# Mutations in a minibinder against a Ronaldovirus helix-turn-helix protein

The target was a helix-turn-helix DNA binding domain protein from Ronaldovirus.

Target sequence: MNIYELENNASAAIGNMDQDSLECVVVSRIWNNAMNVRWLVSKRNNRGGNKPSKYMIREAISVVQEGIRIFKASGEPWNSMLPKEVQDYARACIAEGREELAR

Starting binder: SSSSSLSSSSLSILARLVRGFDKFPFFFDFRAVKFIKRKLKEDNSPTAKRLLRRLEAAEKRAKASGASSSFFSDDDEKKKK

Modelled complex:
């Protein structure tokens, strides 16, 4: 499954959540900042223009991981509320960011 | 006085989110903050008011941080010398 399919699956999973819920806010924050990791990697590989630092990639990854930890640390209904599709997308984005950080 | 729509577990999660906004200002999520401000204002408890003040302070710092050149400067890994 390619990264665009993972992104769309995660977006669809968020769309099926209660949009007026705190869990949806936290999940959306994970998804948005997973996209920010990819965007930062892309900007570092653009020609011309300002290049975001690796520090920004580390921070974006940290935001994603903290969002995931909120679900895990909060016990059961929260632990099962994080959609698998969002986790899969976040993992793929983090892997891309870590690959850039290793360069 | 109205809604205790926020449980103590929800308030605890909001406290963690507010600390995260303060810790990672470049990835300050203004859409999430708008939602959280609304929920804290509806709850209006002493805890919610305290979190709202912290969130607003974090938002102000994030706006100032977003102008920081250290995030848009060249990587210092190249020739430092």
């Amino acid at each position: 499954m390619n990264i665009y399919e993972l992104e769309n699956n995660a977006s669809a999973a968020i769309g099926n959540m209660d949009q007026d819920s705190l869990e949806c806010v936290v999940v959306s924050r994970i998804w948005n900042n997973a996209m920010n990791v990819r965007w930062l990697v892309s900007k570092r590989n653009n020609r011309g223009g300002n290049k975001p630092s690796k520090y920004m990639i580390r921070e974006a990854i940290s935001v994603v991981q903290e969002g995931i930890r909120i679900f895990k640390a909060s016990g059961e209904p929260w632990n099962s509320m994080l959609p698998k599709e969002v986790q899969d997308y976040a993992r793929a984005c983090i892997a891309e960011g870590r690959e850039e950080l290793a360069r | 006085s109205s809604s205790s729509s926020l449980s103590s577990s929800s308030l605890s999660i909001l406290a963690r989110l507010v600390r995260g906004f303060d810790k990672f200002p470049f990835f300050f999520d203004f859409r999430a903050v708008k939602f959280i401000k609304r929920k804290l204002k509806e709850d209006n408890s002493p805890t919610a008011k305290r979190l709202l003040r912290r969130l607003e302070a974090a938002e102000k710092r994030a706006k100032a941080s977003g102008a920081s050149s250290s995030f848009f400067s060249d990587d210092d890994e190249k020739k430092k010398k």

All structures and binding effects described here were predicted by computation, and none was measured.

## E77A

Glu77, in the binder's fourth helix, had no steady contact with the target. With E77A installed, the mutant was predicted to be an equivalent binder, and the starting design remained the parent sequence. Alanine also found no partner, suggesting that this charge mattered little.

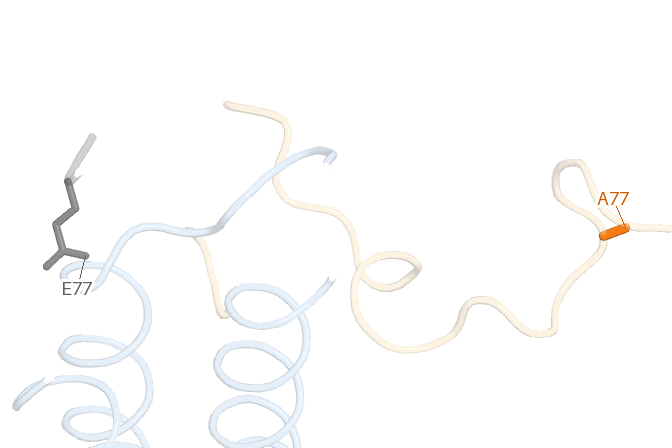
E77A, with the old side chain gray and the new one orange; target residues, blue in close-ups, are too distant to appear here. Each close-up shows one of several predicted models, with close polar atoms joined by dashes; a bond that most other predictions lack is treated as absent in the text.

## K39H and S70H

Lys39, in the binder's second helix, formed a salt bridge with target Asp20, while Ser70, in the fourth, had no steady partner. Following K39H and S70H, the mutant was predicted to bind less tightly. It could not be placed reliably on the target. Histidine, shorter than lysine and mostly uncharged, may have lost the bridge, although the two mutations were not separated.

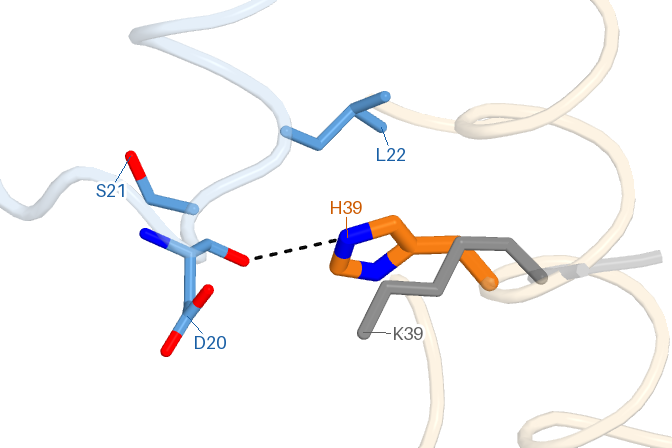
K39H beside target Asp20, Ser21 and Leu22.

## F35S and F71Y

Phe35, in the binder's second helix, lay against target Asp20, Ser21, Leu22 and Val25; Phe71, in the fourth, made no lasting contact. The computed effect of F35S and F71Y on binding was neutral, and neither was kept.

Ser35 only grazed target Val25, but Tyr71 met target Met56. Binder Phe26 gained target Tyr55 and Glu59, binder Ile36 reached Val25, and binder Phe27 lost target Val63. The new packing may have offset the losses.

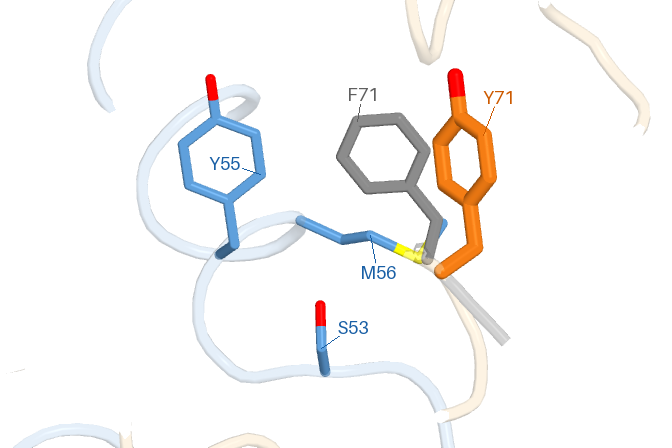
F71Y with target Ser53, Tyr55 and Met56.

## F71H and D75E

Neither Phe71 nor Asp75, both in the binder's fourth helix, engaged the target steadily. With F71H and D75E, affinity was expected to stay put, and the parent sequence was retained. Both new residues brushed target Met56. Binder Phe72 settled against target Asn36 and Trp39, and binder Asp76 formed a salt bridge with target Lys43, apparently without net benefit.

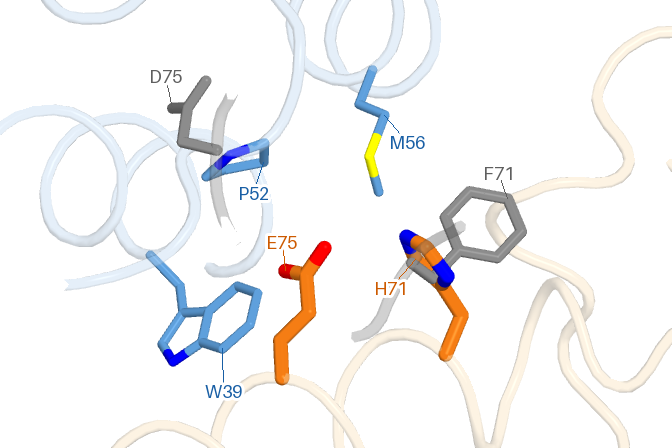
F71H and D75E near target Trp39, Pro52 and Met56.

## A32L and F71A

Ala32, in the binder's second helix, lightly touched target Val25, while binder Phe71 lacked a steady partner. Once A32L and F71A were introduced, the mutant became a weaker binder in the prediction, with no dependable placement. Leucine may have been too bulky beside Val25, though loss of the ring could also have contributed.

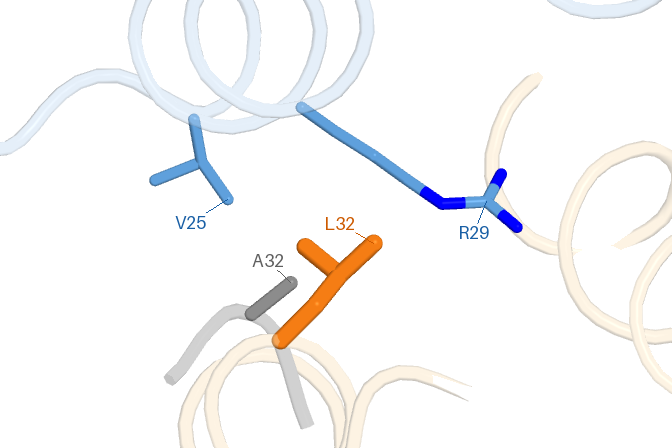
A32L beside target Val25 and Arg29.

## F24N

Phe24, in the loop after the binder's first helix, rested on target Glu59, Ser62 and Val63. With F24N installed, the mutant was modelled as an equivalent binder and was not adopted. The binder shifted, and Asn24 formed a hydrogen bond to Glu59, which perhaps compensated for the lost packing.

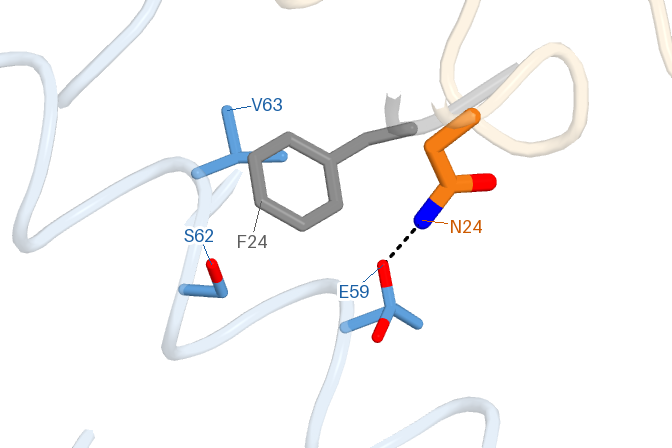
F24N with target Glu59, Ser62 and Val63.

## F27Y and K39P

Phe27, in the same binder loop, nestled among target Leu40, Glu59, Ala60 and Val63 and had a backbone hydrogen bond to target Arg29. Binder Lys39 paired with target Asp20. Following F27Y and K39P, the mutant was predicted to bind far less tightly.

No reliable complex emerged. A hydroxyl may have been unwelcome in that largely nonpolar site, while proline removed a charge and could have distorted the second helix. Either might account for the loss.

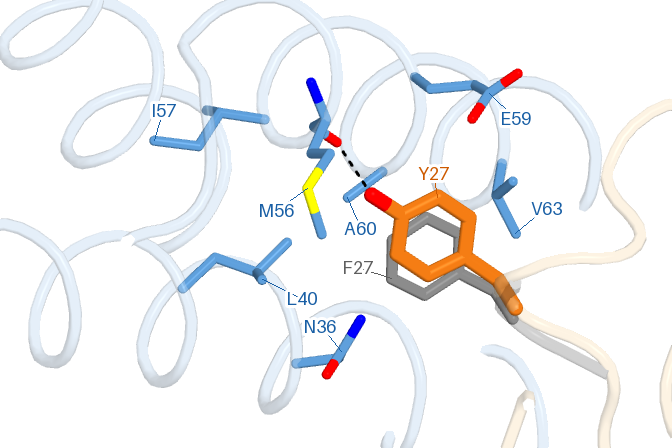
F27Y among target residues including Leu40, Glu59, Ala60 and Val63.

## F35Y and D76A

Binder Phe35 covered target Asp20, Ser21, Leu22 and Val25, whereas Asp76, in the binder's fourth helix, had no steady contact. Given F35Y and D76A, affinity was expected to increase, and this mutant became the parent sequence.

Tyr35 preserved the packing and added a hydrogen bond to the backbone of Leu22; Ala76 remained unengaged. The added bond was a plausible cause, although neither mutation was tested alone.

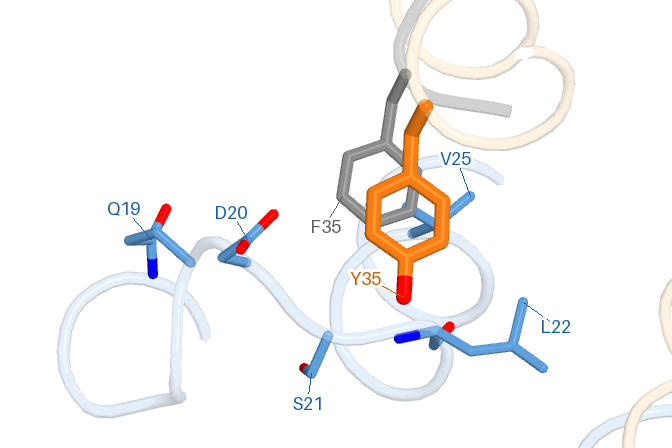
F35Y against target Asp20, Ser21, Leu22 and Val25.

## F24Y

The ring of binder Phe24 lay across Glu59, Ser62 and Val63 on a target helix. The predicted effect of F24Y on binding was positive, and the mutation joined the parent sequence. Tyr24 touched the same residues, so the contacts did not explain the gain. A hydroxyl-bearing ring may simply have suited this partly polar surface.

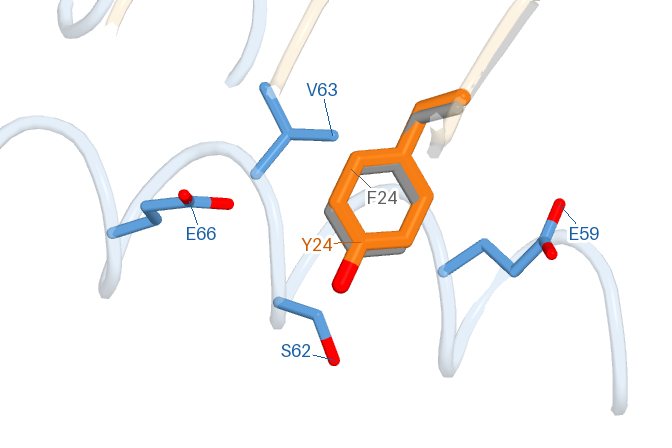
F24Y with target Glu59, Ser62, Val63 and Glu66.

## Y24L

Binder Tyr24 now covered target Glu59, Ser62 and Val63. Once Y24L was introduced, the mutant was computed to be a weaker binder.

The binder moved, and Leu24 exchanged Ser62 for target Ala60. Binder Asp29 gained a salt bridge to target Arg29, while binder Phe27 lost Glu59. Branched leucine probably fitted differently from a flat ring, and hydrophobicity alone seemed insufficient.

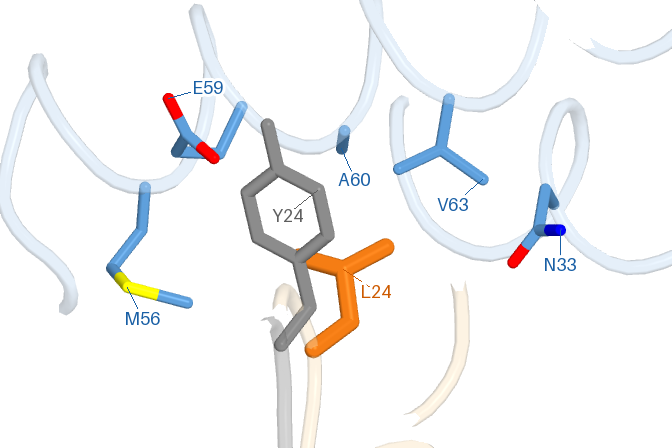
Y24L near target Glu59, Ala60 and Val63.

## F26I

Phe26, also in the binder loop, leaned on target Met56. With F26I installed, the mutant was predicted to be an inferior binder. Ile26 only skimmed target Met56 and Glu59. Methionine packs well against aromatic faces, which the shorter isoleucine probably could not imitate.

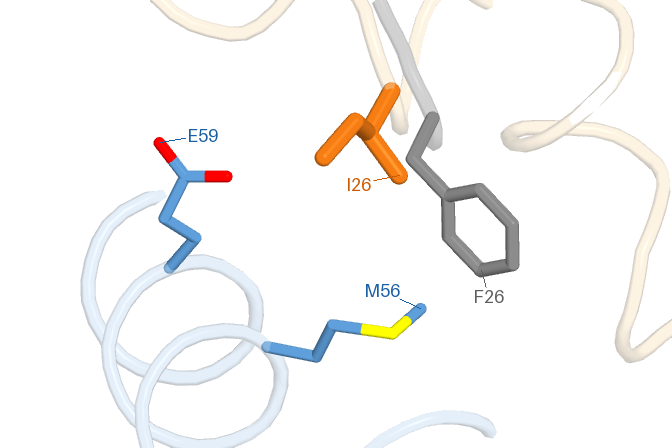
F26I beside target Met56 and Glu59.

## I13T and K80R

Ile13, in the binder's first helix, contacted target Leu22, Ile70, Ser74 and Trp78; Lys80, in the binder's tail, had no steady partner. Following I13T and K80R, the mutant was predicted to bind more tightly, and both entered the parent sequence.

Thr13 kept only Leu22, and Arg80 stayed unengaged. These contacts did not explain the improvement, and neither mutation could be credited alone.

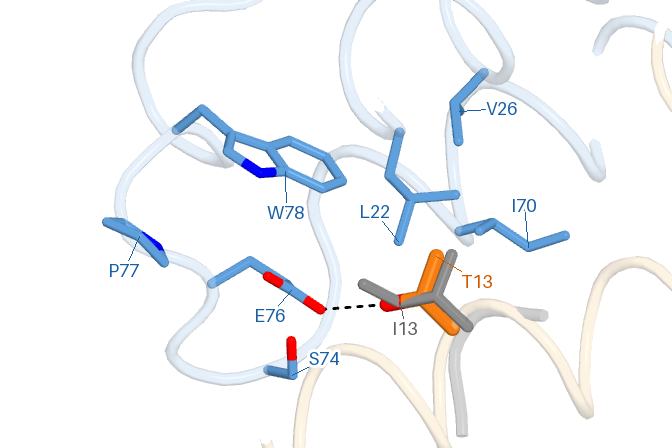
I13T with target residues including Leu22, Ile70, Ser74 and Trp78.

## A32S and S68F

Binder Ala32 just reached target Val25, and Ser68, in a binder loop, made no lasting contact. The computed effect of A32S and S68F on binding was strongly negative.

Ser32 pressed against Val25, Phe68 found no partner, and binder Phe71 lost a contact that it made with target Trp39 in the parent sequence. A hydroxyl against nonpolar valine may have been costly, but the paired mutations left the cause uncertain.

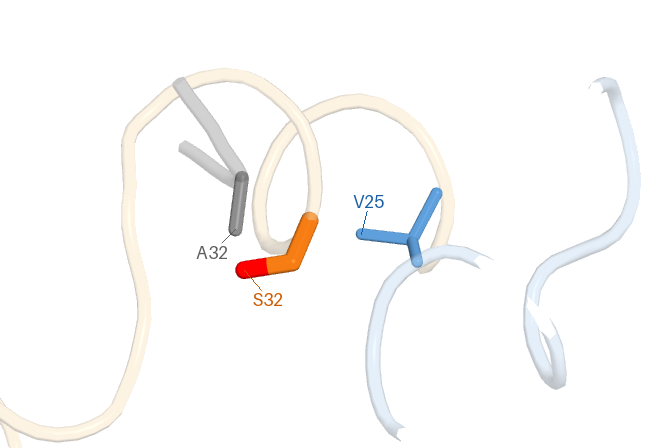
A32S beside target Val25.

## Y24Q

Binder Tyr24 spanned target Glu59, Ser62 and Val63. In the case of Y24Q, affinity was expected to decrease sharply. Gln24 retained only Val63, and binder Leu17 lost target Val26. Glutamine offered neither a ring nor the hydrogen bond that asparagine had made in an earlier parent sequence, which may explain why the two amides fared differently.

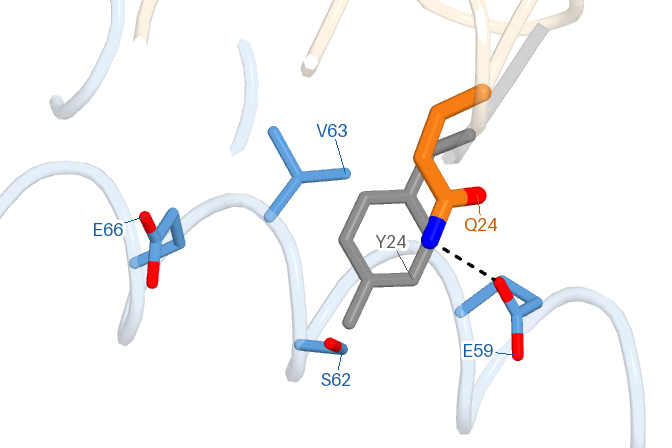
Y24Q with target Glu59, Ser62, Val63 and Glu66.

## Y35Q

Binder Tyr35 lay over target Asp20, Ser21, Leu22 and Val25, hydrogen-bonded to the Leu22 backbone. Once Y35Q was introduced, the mutant became a far weaker binder in the prediction.

Gln35 scarcely reached Val25, and the binder shifted. Its Thr13 and Leu17 gained target Trp78 and Ile70, respectively, but its Ser9 and Ser10 lost hydrogen bonds to target Glu76, and its Phe26 left target Met56. Tyrosine had probably helped to orient the whole binder.

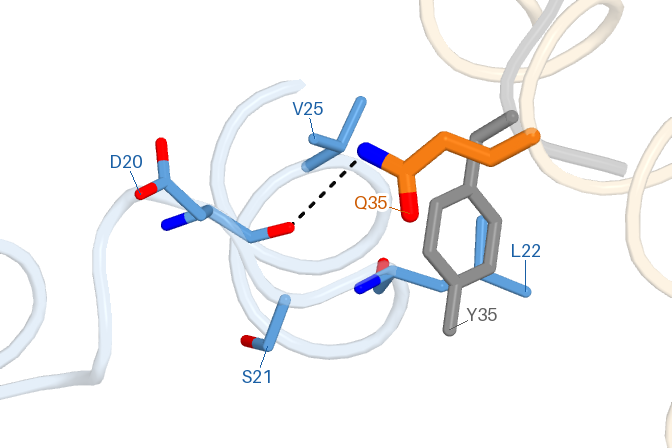
Y35Q near target Asp20, Ser21, Leu22 and Val25.

## Y35D

The patch beneath binder Tyr35 included the target's acidic Asp20 and nonpolar Leu22 and Val25. With Y35D installed, the mutant was predicted to be a greatly inferior binder, and its placement was uncertain. Aspartate removed the ring and probably brought like charges together.

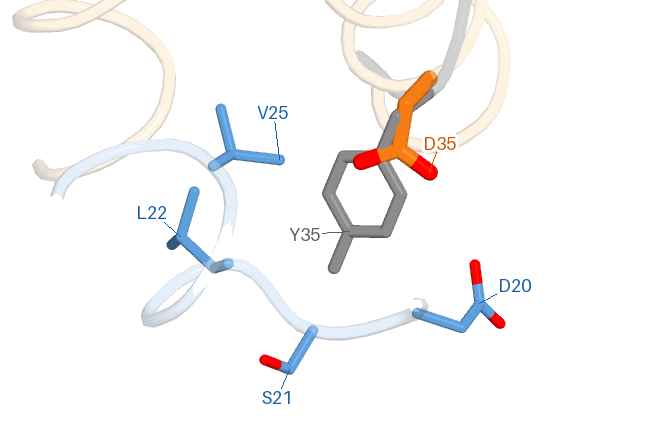
Y35D, overlaid on the earlier complex, with target Asp20, Ser21, Leu22 and Val25.

## D29W

Asp29, in the loop before the binder's second helix, made glancing contact with target Arg29 and Asn32. Following D29W, the mutant was predicted to bind far less tightly. No trustworthy arrangement was found. The large indole may have crowded the target helix, and losing a negative charge near Arg29 may have added to the cost.

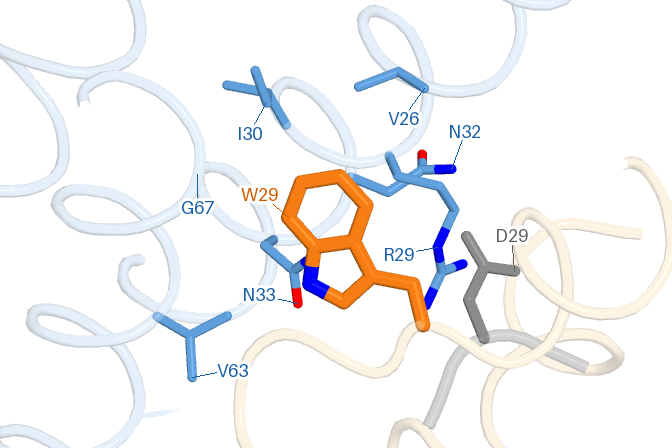
D29W among target residues including Arg29, Asn32 and Asn33.

## S68F and K81R

Neither the binder's loop residue Ser68 nor its terminal Lys81 touched the target steadily. The predicted effect of S68F and K81R on binding was neutral, and the parent sequence stood.

Phe68 lay against target Asn36, Leu40 and Met56 without evident benefit, while Arg81 remained free. Tolerance of S68F here pointed to A32S as the likelier cause of the earlier loss, without proving it.

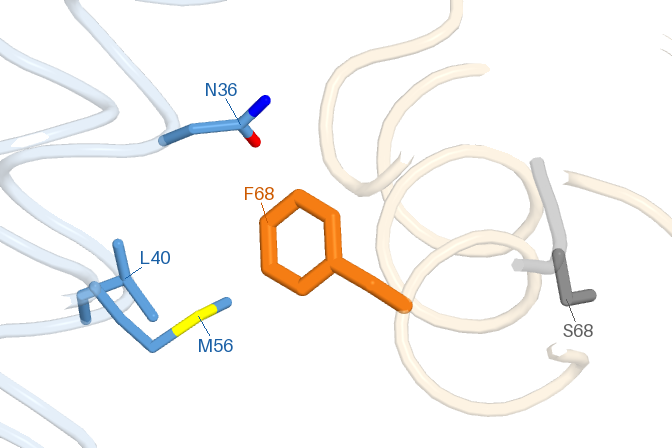
S68F with target Asn36, Leu40 and Met56.

## The design carrying I13T, F24Y, F35Y, D76A and K80R

The last parent sequence was the best overall and was predicted to bind far better than the starting binder, with a confidently modelled interface.

Final binder: SSSSSLSSSSLSTLARLVRGFDKYPFFFDFRAVKYIKRKLKEDNSPTAKRLLRRLEAAEKRAKASGASSSFFSDDAEKKRK

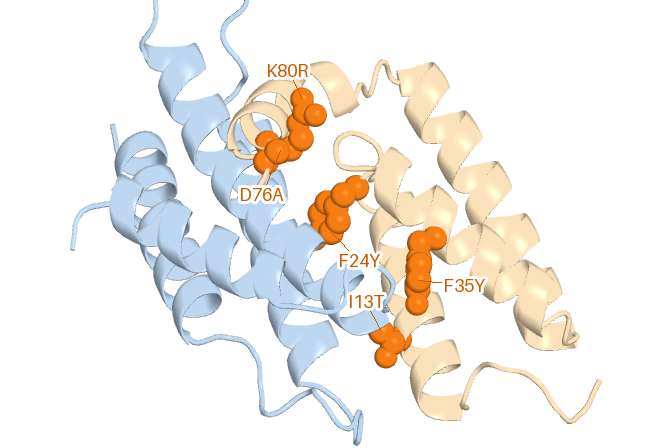
The final complex, with the target pale blue, the binder pale orange and the mutated side chains as orange spheres.

## What the target favored

The predictions favored aromatic side chains at two sites. In the binder loop, Tyr24 covered target Glu59, Ser62 and Val63, Phe26 met target Met56, and Phe27 sat by target Leu40 and Ala60. In the second helix, binder Tyr35 combined packing with a hydrogen bond to the backbone of target Leu22, beside a salt bridge from binder Arg38 to target Asp20.

The binder's first helix supported these sites with small polar residues, Ser9 and Ser10, at target Glu76, and with packing from Thr13, Leu14 and Leu17 around target Leu22 and Val26. Its fourth helix reached target Glu7, Asn36 and Trp39, although extra contacts from that region brought no evident gain.

The predictions disfavored leucine or glutamine at binder position 24, isoleucine at 26, tryptophan at 29, and glutamine or aspartate at 35. Ring loss at 24 or 35 was tolerated only where new contacts appeared. Less certainly, since the evidence came from paired mutations, they favored keeping the binder's Phe27, small Ala32 and positively charged Lys39.